Sequence changes in a nanobody designed against a TfoX family protein

The target was a TfoX family protein from Pseudomonadota.

Target sequence: MSNPLGARHLIQHSEVLIMQNEFYQDLFASFGDIKMRKMFGVAGIYCDGLFFAIIADNELWLKVDTETRAAFEAIGAEQFIFEMKKKSSSTPYYKAPEDIFDDEDNLHYWTQLALGAALRNKTSPKSKKRAR

Starting nanobody, numbered sequentially rather than by an antibody scheme: QVQLVESGGGLVQPGGSLRLSCAASGFTFSGSTMTWVRQAPGKGPEWIAVITSGDNVDRTDSTKGRFTISRDNAKNTLYLQMTSLKPEDTALYYCAKNPDDSSYGLFEYRGPGTQVTVSS

In silico complex, binder last:
């Protein structure tokens, strides 16, 4: 199964980022003001200031929290594992189901789960440990 | 408008010490998770240490406890205390802001870096 943006060139440069930006801005446009931001090794996606998704390894990964994790696990969604030298950490991001890209009901369902997780994370004010 | 400006790098002999600083502005520093990352020439980035808004710390085993991250919220400044420096610590050191408190490997903003060169 291939990512619609899957190509070697996606790992290399502003040309690839421009194409990814347009695709994902169009995909999520109905949810709010979409901003994409290049990060160290990935791209981040914000909706009205809520950081809810990343693009890594040419795949879309959605933010998950304790309230929504079971939905992703129930479909066997892969968890994004952050790899740096001598550090491997699970993250609160799970691979978006493939049908999100061509089914409006699935797009709405999974995106609302991610936005809810992002909102709850942003409004958690205490000295909370990372989700590890 | 987020700005991160690193300083304190330089040339140091093996066994020496340096304290890196990162001056932060344009965001609520005390509410943010902050990270030090280094990158040697021709190599990928290496995560060094993270400190959360609640002062929880985690750090890479690769520096074997020689580096200590800290923050001063009153001065909006992040620090990396480096001791027992080795030639393999030679790298450009970046201060980075994480986008939230739940992901250590995602860096929303980073500064231009400060060079640390360990050479005899």
């Amino acid at each position: 199964m291939s990512n619609p943006l899957g190509a070697r060139h996606l790992i290399q440069h502003s040309e690839v980022l421009i194409m990814q930006n347009e695709f994902y801005q169009d995909l999520f446009a109905s949810f709010g003001d979409i901003k994409m931001r290049k990060m160290f090794g990935v791209a981040g996606i914000y909706c009205d200031g809520l950081f809810f998704a990343i693009i890594a390894d040419n795949e879309l990964w959605l933010k998950v929290d304790t309230e929504t994790r079971a939905a992703f696990e129930a479909i066997g969604a892969e968890q994004f594992i952050f790899e740096m030298k001598k550090k491997s950490s699970s993250t609160p991001y799970y691979k978006a189901p493939e049908d999100i890209f061509d089914d409006e009901d699935n797009l709405h369902y999974w995106t609302q789960l991610a936005l809810g997780a992002a909102l709850r994370n942003k409004t958690s004010p205490k000295s909370k440990k990372r989700a590890r | 408008q987020v700005q991160l400006v690193e300083s304190g790098g330089g040339l140091v002999q093996p066994g020496g010490s340096l304290r890196l600083s990162c001056a932060a502005s344009g965001f609520t520093f005390s509410g943010s998770t902050m990270t030090w990352v280094r990158q040697a020439p021709g190599k990928g980035p290496e995560w060094i240490a993270v400190i959360t808004s609640g002062d929880n710390v985690d750090r890479t085993d690769s520096t074997k406890g020689r580096f200590t991250i800290s923050r001063d919220n009153a001065k909006n400044t992040l620090y990396l205390q480096m001791t027992s420096l080795k030639p393999e610590d030679t790298a450009l050191y970046y201060c980075a802001k994480n986008p939230d408190d739940s992901s250590y490997g995602l860096f929303e903003y980073r500064g231009p870096g400060t060079q640390v060169t360990v050479s005899s």

Nothing was measured experimentally; all structures and effects on binding were predicted by a model.

1. The combination p.Pro99Trp/p.Ser103Trp/p.Glu108Leu was predicted to be highly unfavorable for binding. In the binder's CDR3 loop, Pro99 had rested against target Phe51, Ser103 had grazed target Pro92 and Tyr93, and Glu108 had hydrogen-bonded to target Tyr46 and, through a backbone bond, Arg37. The mutant could not be placed reliably on the target. Crowding by the tryptophans or loss of the carboxylate may have been responsible. The starting design remained the parent sequence.

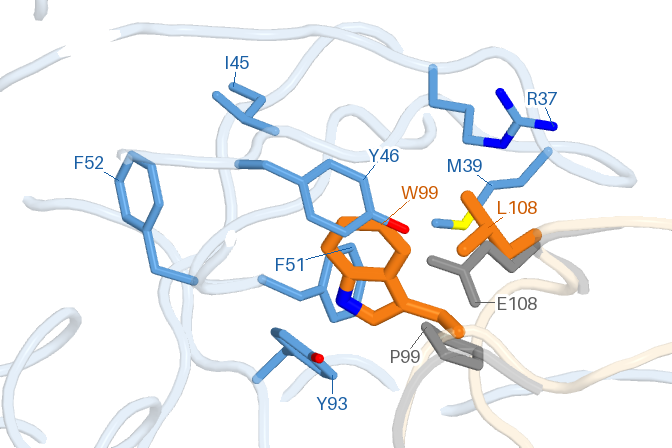
Changes p.Pro99Trp/p.Glu108Leu are laid onto the parent pose near target Arg37, Tyr46 and Phe51, with old side chains gray, new ones orange and target residues blue. In every panel, a dashed line is a polar contact in that particular model; the discussion ignores those that don't recur across predictions.

2. According to the model, p.Asp101Val left the interface about as strong as before. Binder Asp101 had only brushed target Asn121, Lys129 and Arg130, whereas valine lay against target Ser127. The binder shifted, its Ser102 gaining a hydrogen bond to target Asn121 while its Phe107 left target Phe40 and Met84. Such gains and losses may have cancelled, and the change was not kept.

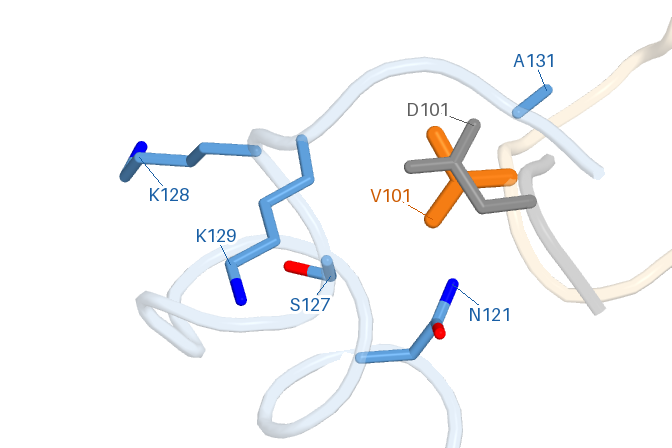
The change p.Asp101Val is shown with target Asn121, Ser127 and Lys129.

3. On this prediction, p.Leu106Tyr would make binding weaker. Leu106 in CDR3 had occupied a hydrophobic patch formed by target Val42, Phe51, Ile54 and Tyr93. Tyrosine retained target Val42 and Ile54 and reached Phe80, but lost Phe51 and Tyr93. The patch probably suited a branched aliphatic group better than a longer, rigid ring, and leucine stayed.

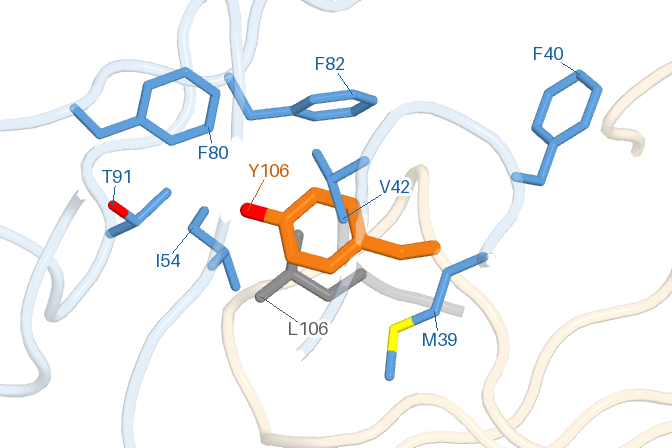
The change p.Leu106Tyr is shown among target Val42, Ile54 and Phe80.

4. With p.Asp100Phe/p.Ser103Tyr, the modelled binder appeared to hold the target far less tightly. Binder Asp100 had formed a salt bridge with target Lys63, while binder Ser103 lay at the edge of target Pro92 and Tyr93. No dependable pose emerged. The aromatic replacements removed a charge and added bulk to CDR3, either of which could have mattered, and both were discarded.

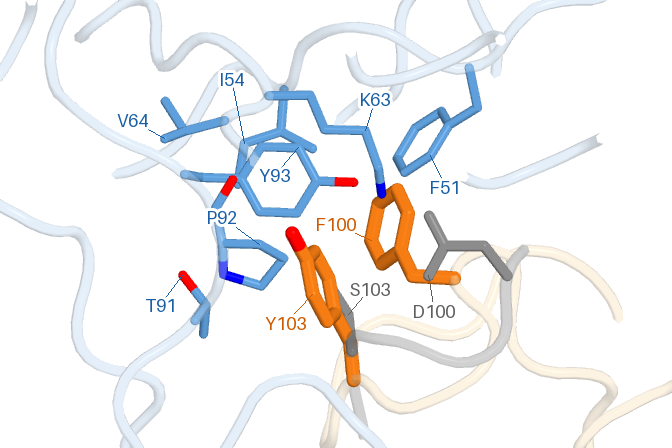
Changes p.Asp100Phe/p.Ser103Tyr are laid onto the parent pose beside target Lys63, Pro92 and Tyr93.

5. In predicted binding, the p.Gly54Leu mutant was essentially unchanged. Gly54 in CDR2 had scarcely reached target Ser127, and leucine extended along target Lys126, Ser127 and Lys128. This polar stretch presumably offered little reward for added hydrophobic surface, and the parent sequence was retained.

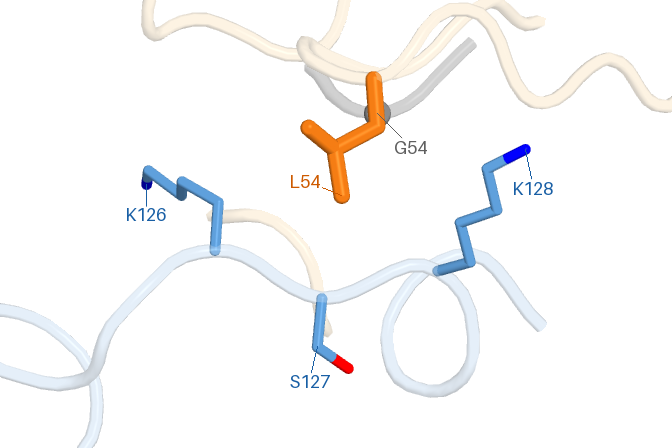
The change p.Gly54Leu is shown alongside target Lys126, Ser127 and Lys128.

6. Relative to the parent sequence, p.Thr33Ala/p.Ser102Glu made the predicted interaction stronger. Position 33 in CDR1 had no persistent target contact before or after. At binder position 102, a hydrogen bond to target Lys63 became a salt bridge, and the longer side chain also met target Pro92 and Asn121. Charge pairing was a plausible source of the gain, although neither change was tested alone. Both entered the parent sequence.

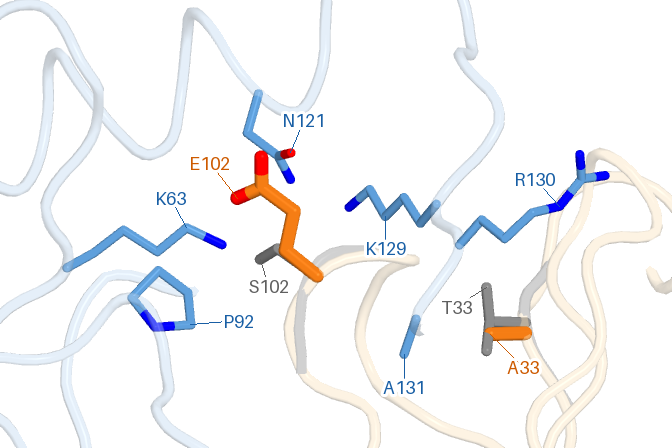
Changes p.Thr33Ala/p.Ser102Glu are shown with target Lys63, Pro92 and Asn121.

7. The change p.Asp101Ser was computed to be unfavorable for binding. Binder Asp101 had lightly touched target Lys126, and serine found no lasting partner. Elsewhere, binder Glu102 lost its salt bridge to target Lys63, binder Ser103 its hydrogen bond to target Tyr93, and binder Leu106 its contact with target Phe51. Because valine had been tolerated here earlier, altered loop shape seemed a likelier cause than lost charge alone. Aspartate was kept.

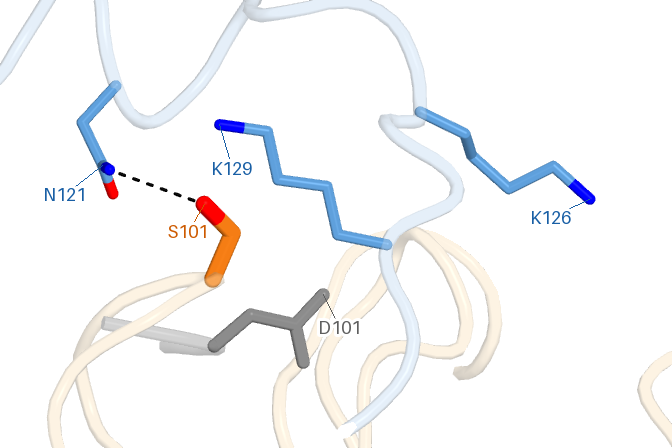
The change p.Asp101Ser is shown near target Asn121, Lys126 and Lys129.

8. The model indicated that p.Asp100Glu/p.Glu108His greatly weakened the interface. Binder Asp100 had paired with target Lys63, and binder Glu108 had engaged target Arg37, Met39 and Tyr46. The mutant's placement was too uncertain to assign new contacts. The first change preserved the charge, whereas histidine replaced a hydrogen-bonding carboxylate with a ring, making it the more suspect, though unproven, cause. Neither was adopted.

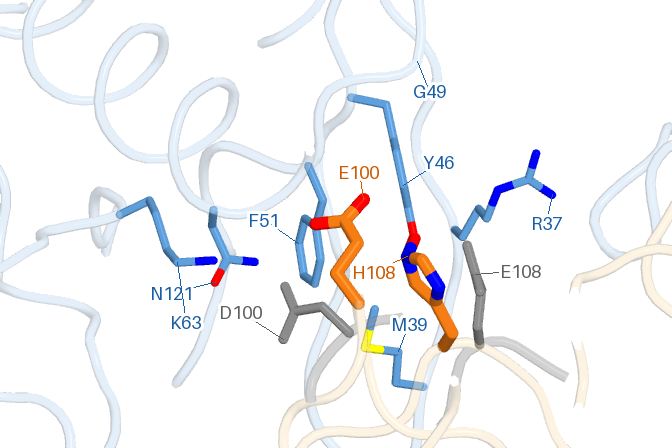
Changes p.Asp100Glu/p.Glu108His are shown with target Arg37, Tyr46 and Lys63.

9. By this prediction, p.Asp101Glu/p.Glu102Phe would weaken binding. Binder residue 101 exchanged a glancing contact with target Lys126 for packing against Lys129. Binder Phe102 lay against target Pro92 and Lys129 but, being uncharged, could not maintain the salt bridge to Lys63. That loss may have contributed, although binder Asn56 and Ser103 also lost contacts. The parent sequence stood.

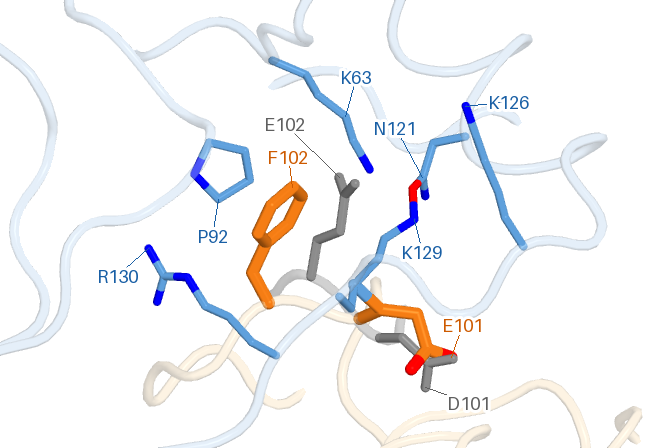
Changes p.Asp101Glu/p.Glu102Phe are shown beside target Lys63, Pro92 and Lys129.

10. With p.Asp100Gln/p.Glu108Trp, the binder was predicted to bind much less tightly. Glutamine removed the charge that had paired with target Lys63, and tryptophan put a bulky ring where glutamate had hydrogen-bonded to target Tyr46, beside Arg37 and Met39. As with the earlier mutants lacking binder Glu108, the model found no trustworthy pose. The pair was dropped.

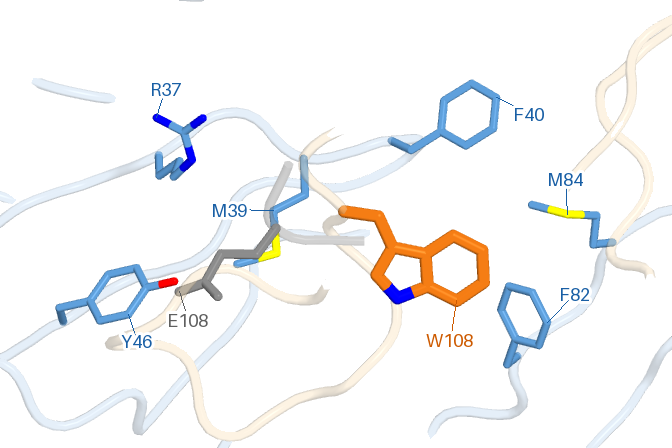
The change p.Glu108Trp is laid onto the parent pose near target Arg37, Met39 and Tyr46.

11. In terms of modelled binding, the p.Asn56Ser/p.Asp100Glu/p.Ser103Lys mutant was about unchanged. Binder residue 56 lost contact with target Lys128 and Lys129, binder residue 103 no longer bonded to target Tyr93, and binder Glu100 gave up target Lys63 for faint contacts including Asn121. The pose moved, bringing framework Tyr94 against target Phe40. The contacts did not readily explain why so much loss was tolerated, but the result strengthened the suspicion against histidine in mutant 8. These changes were not carried forward.

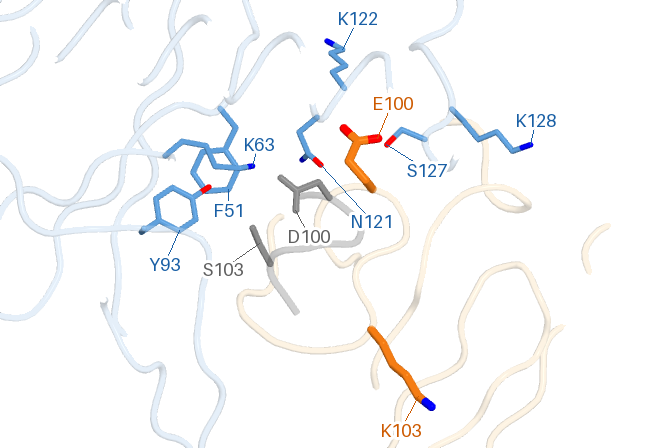
Changes p.Asp100Glu/p.Ser103Lys are shown with target Lys63, Tyr93 and Asn121.

12. Compared with the parent sequence, p.Pro99Val strengthened the computed interaction. Both side chains rested on target Phe51, so the differences lay elsewhere. Binder Tyr94, Phe107 and Glu108 gained packing against target Phe40, Met39 and Tyr46, respectively, while binder Asn56, Ser103 and Leu106 lost contacts with target Lys129, Tyr93 and Phe51. Removing proline's backbone constraint may have let CDR3 settle differently while preserving a small hydrophobic group. Valine joined the parent sequence.

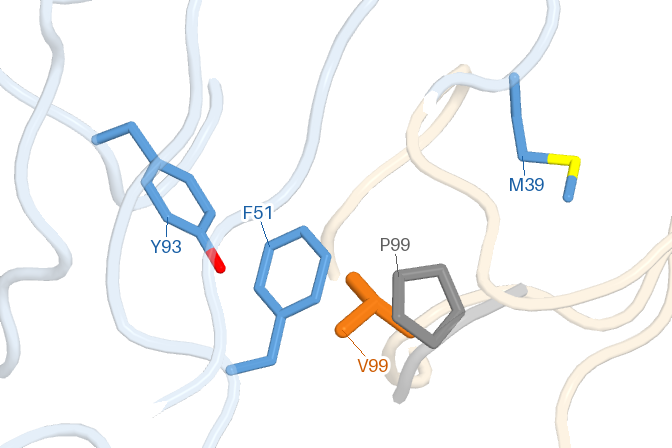
The change p.Pro99Val is shown near target Met39, Phe51 and Tyr93.

13. The combination p.Asp55Asn/p.Val99Ile/p.Glu102Gly was predicted to be unfavorable for binding. Binder residue 55 had no stable target contact in either form, and isoleucine met target Phe51 as valine had. Binder Glu102 by now only skimmed target Ser90 and Pro92, and glycine still grazed the latter. These similar contacts did not explain the decline, though extra bulk at position 99 or flexibility at 102 might have. The mutant was set aside.

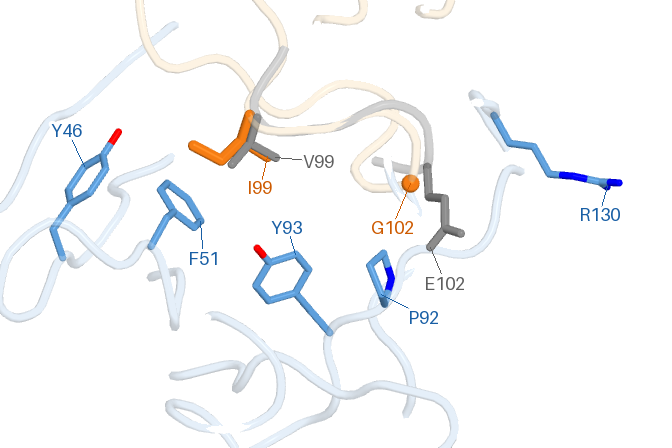
Changes p.Val99Ile/p.Glu102Gly are shown with target Phe51, Pro92 and Tyr93.

14. In the model, p.Asn56Ser/p.Val57Ile/p.Ser103Ile strengthened the interface. Neither CDR2 position, 56 or 57, held the target before or after. Binder residue 103 went from brushing target Pro92 and Tyr93 to making a backbone hydrogen bond with target Lys87. The binder repositioned, so that its Trp47 bonded backbone to backbone with target Lys85, its Glu102 formed a salt bridge with target Arg132, and its Tyr104 met target Thr91, at the cost of some packing on target Phe82 and Tyr46. The gain may have come from this rearrangement, which could not be assigned to any single change. All three entered the parent sequence.

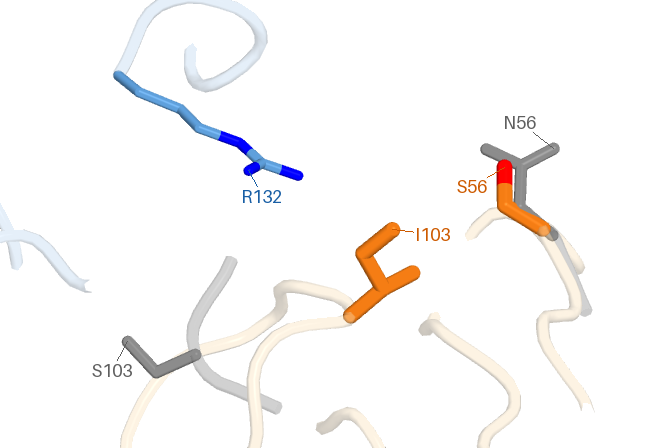
Changes p.Asn56Ser/p.Ser103Ile are shown with target Arg132, the previous binder being laid onto the new pose.

15. On this prediction, p.Ser53Thr/p.Tyr109Thr would make binding much weaker. Ser53 in CDR2 had hydrogen-bonded to target Lys126, whereas threonine merely grazed target Ser127. Tyr109 in CDR3 had lain against target Arg37, a contact the shorter threonine did not sustain. The pose shifted, and binder Glu102 and Ile103 lost their bonds to target Arg132 and Lys87. Losing support in both loops probably unsettled the interface, and the changes were rejected.

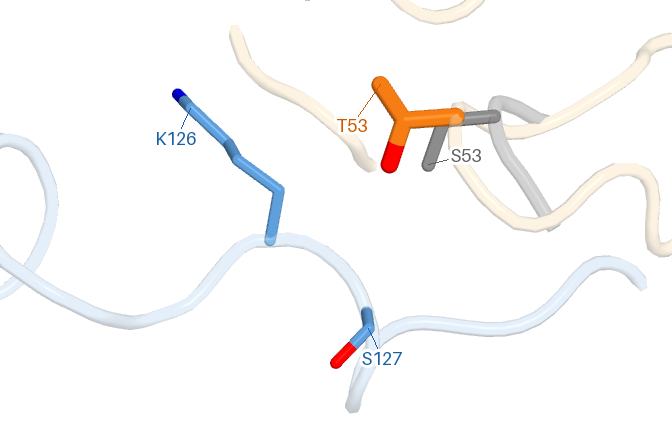
The change p.Ser53Thr is shown beside target Lys126 and Ser127.

16. With p.Phe107Tyr/p.Glu108Arg, the binder appeared in the model to bind far less tightly. Binder Phe107 had nestled against target Phe40 and Phe82, and binder Glu108 had hydrogen-bonded to target Tyr46. No reliable arrangement of the complex was found. A hydroxyl among nonpolar rings could have been costly, as could a positive charge near target Arg37. The parent sequence was retained.

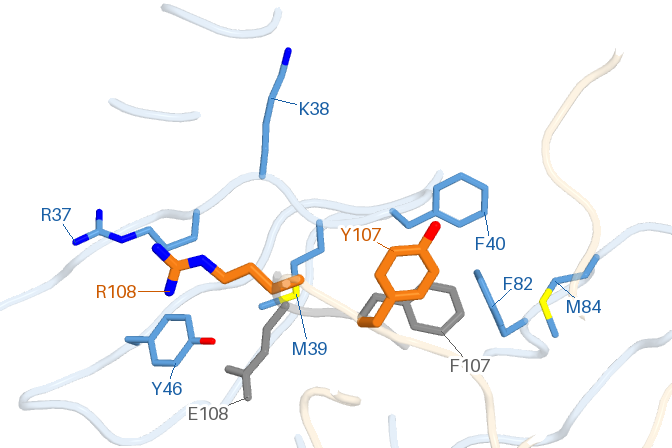
Changes p.Phe107Tyr/p.Glu108Arg are shown with target Arg37, Phe40, Tyr46 and Phe82.

17. In predicted binding, the p.Tyr104Leu/p.Gly105Val/p.Phe107Thr mutant was impaired. Binder Val105 pressed against target Phe82, Lys87 and Ser89, which glycine had hardly reached. However, binder Leu104 lost tyrosine's contacts with target Thr91 and Pro92, and binder Thr107 only brushed target Met39 and Phe40. Binder Ile103 found new packing but lost its bond to target Lys87, and the salt bridge to target Arg132 disappeared. The added contacts apparently did not compensate for the missing rings and bonds, and none of the changes was kept.

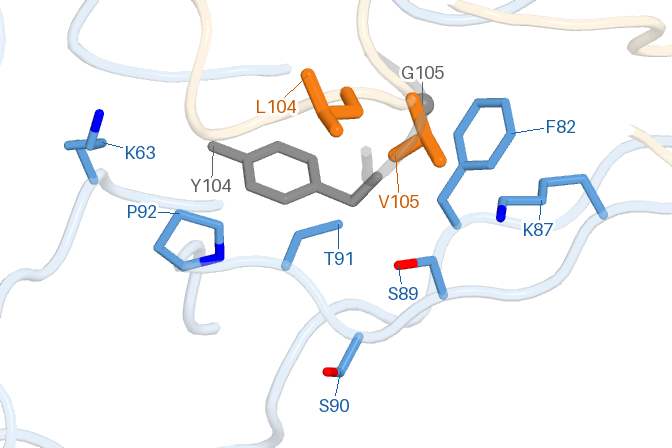
Changes p.Tyr104Leu/p.Gly105Val are shown among target Phe82, Lys87, Thr91 and Pro92.

18. Relative to the parent sequence, p.Gly54Pro/p.Ile103Val/p.Leu106Tyr made the predicted interaction far weaker. Binder residue 54 remained without a steady partner, while binder residue 103 traded its backbone bond to target Lys87 for contacts with Lys129 and Ala131. Binder residue 106 left target Ile54, Thr91 and Tyr93 for Val42 and Phe80. The pose shifted, breaking the bonds to target Lys85 and Arg132. Tyrosine had been unfavorable alone in mutant 3 and probably contributed again. The mutant was discarded.

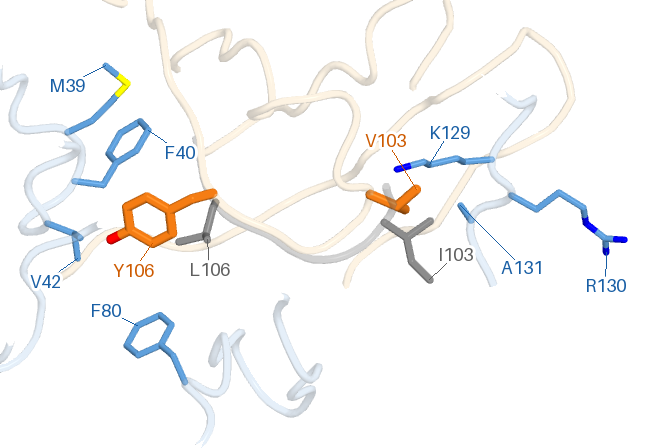
Changes p.Ile103Val/p.Leu106Tyr are shown with target Val42, Phe80, Lys129 and Ala131.

The best design was mutant 14, which carried p.Thr33Ala/p.Asn56Ser/p.Val57Ile/p.Pro99Val/p.Ser102Glu/p.Ser103Ile. It was predicted to bind far better than the starting design, and its interface was modelled with confidence.

Final sequence: QVQLVESGGGLVQPGGSLRLSCAASGFTFSGSAMTWVRQAPGKGPEWIAVITSGDSIDRTDSTKGRFTISRDNAKNTLYLQMTSLKPEDTALYYCAKNVDDEIYGLFEYRGPGTQVTVSS

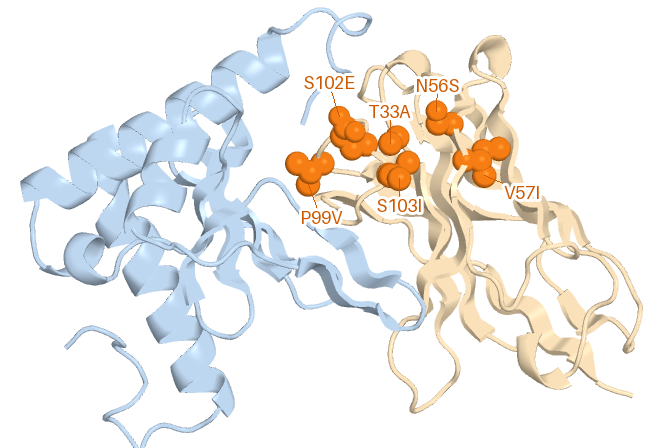
The final complex is shown with the target pale blue, the binder pale orange and side chains differing from the start as orange spheres.

Overall, the predictions favored a hydrophobic CDR3 surface: valine at binder position 99 against target Phe51, leucine at 106 against target Ile54, Thr91 and Tyr93, and, less certainly, tyrosine at 104 against target Thr91 and Pro92 and phenylalanine at 107 against target Phe40 and Phe82. Framework Val37, Pro45, Trp47 and Tyr94, which were never varied, extended this surface over target Phe40 and Met84.

Around it, the favored design set acidic side chains against basic ones, pairing binder Asp58, Asp100, Asp101 and Glu102 with target Lys87, Lys63, Lys126 and Arg132, respectively. It also had hydrogen bonds from binder Ser53 to target Lys126 and from binder Glu108 to target Tyr46, a backbone bond between binder Ile103 and target Lys87, and binder Tyr109 against target Arg37.

The predictions argued directly against tyrosine at binder position 106 and serine at 101, and offered no reward for leucine at 54. Mutants that replaced binder Glu108 or Glu102, removed the charge at 100, put an aromatic ring at 103, or placed threonines at 53 and 109 all fared worse, although those changes were tried only in combination.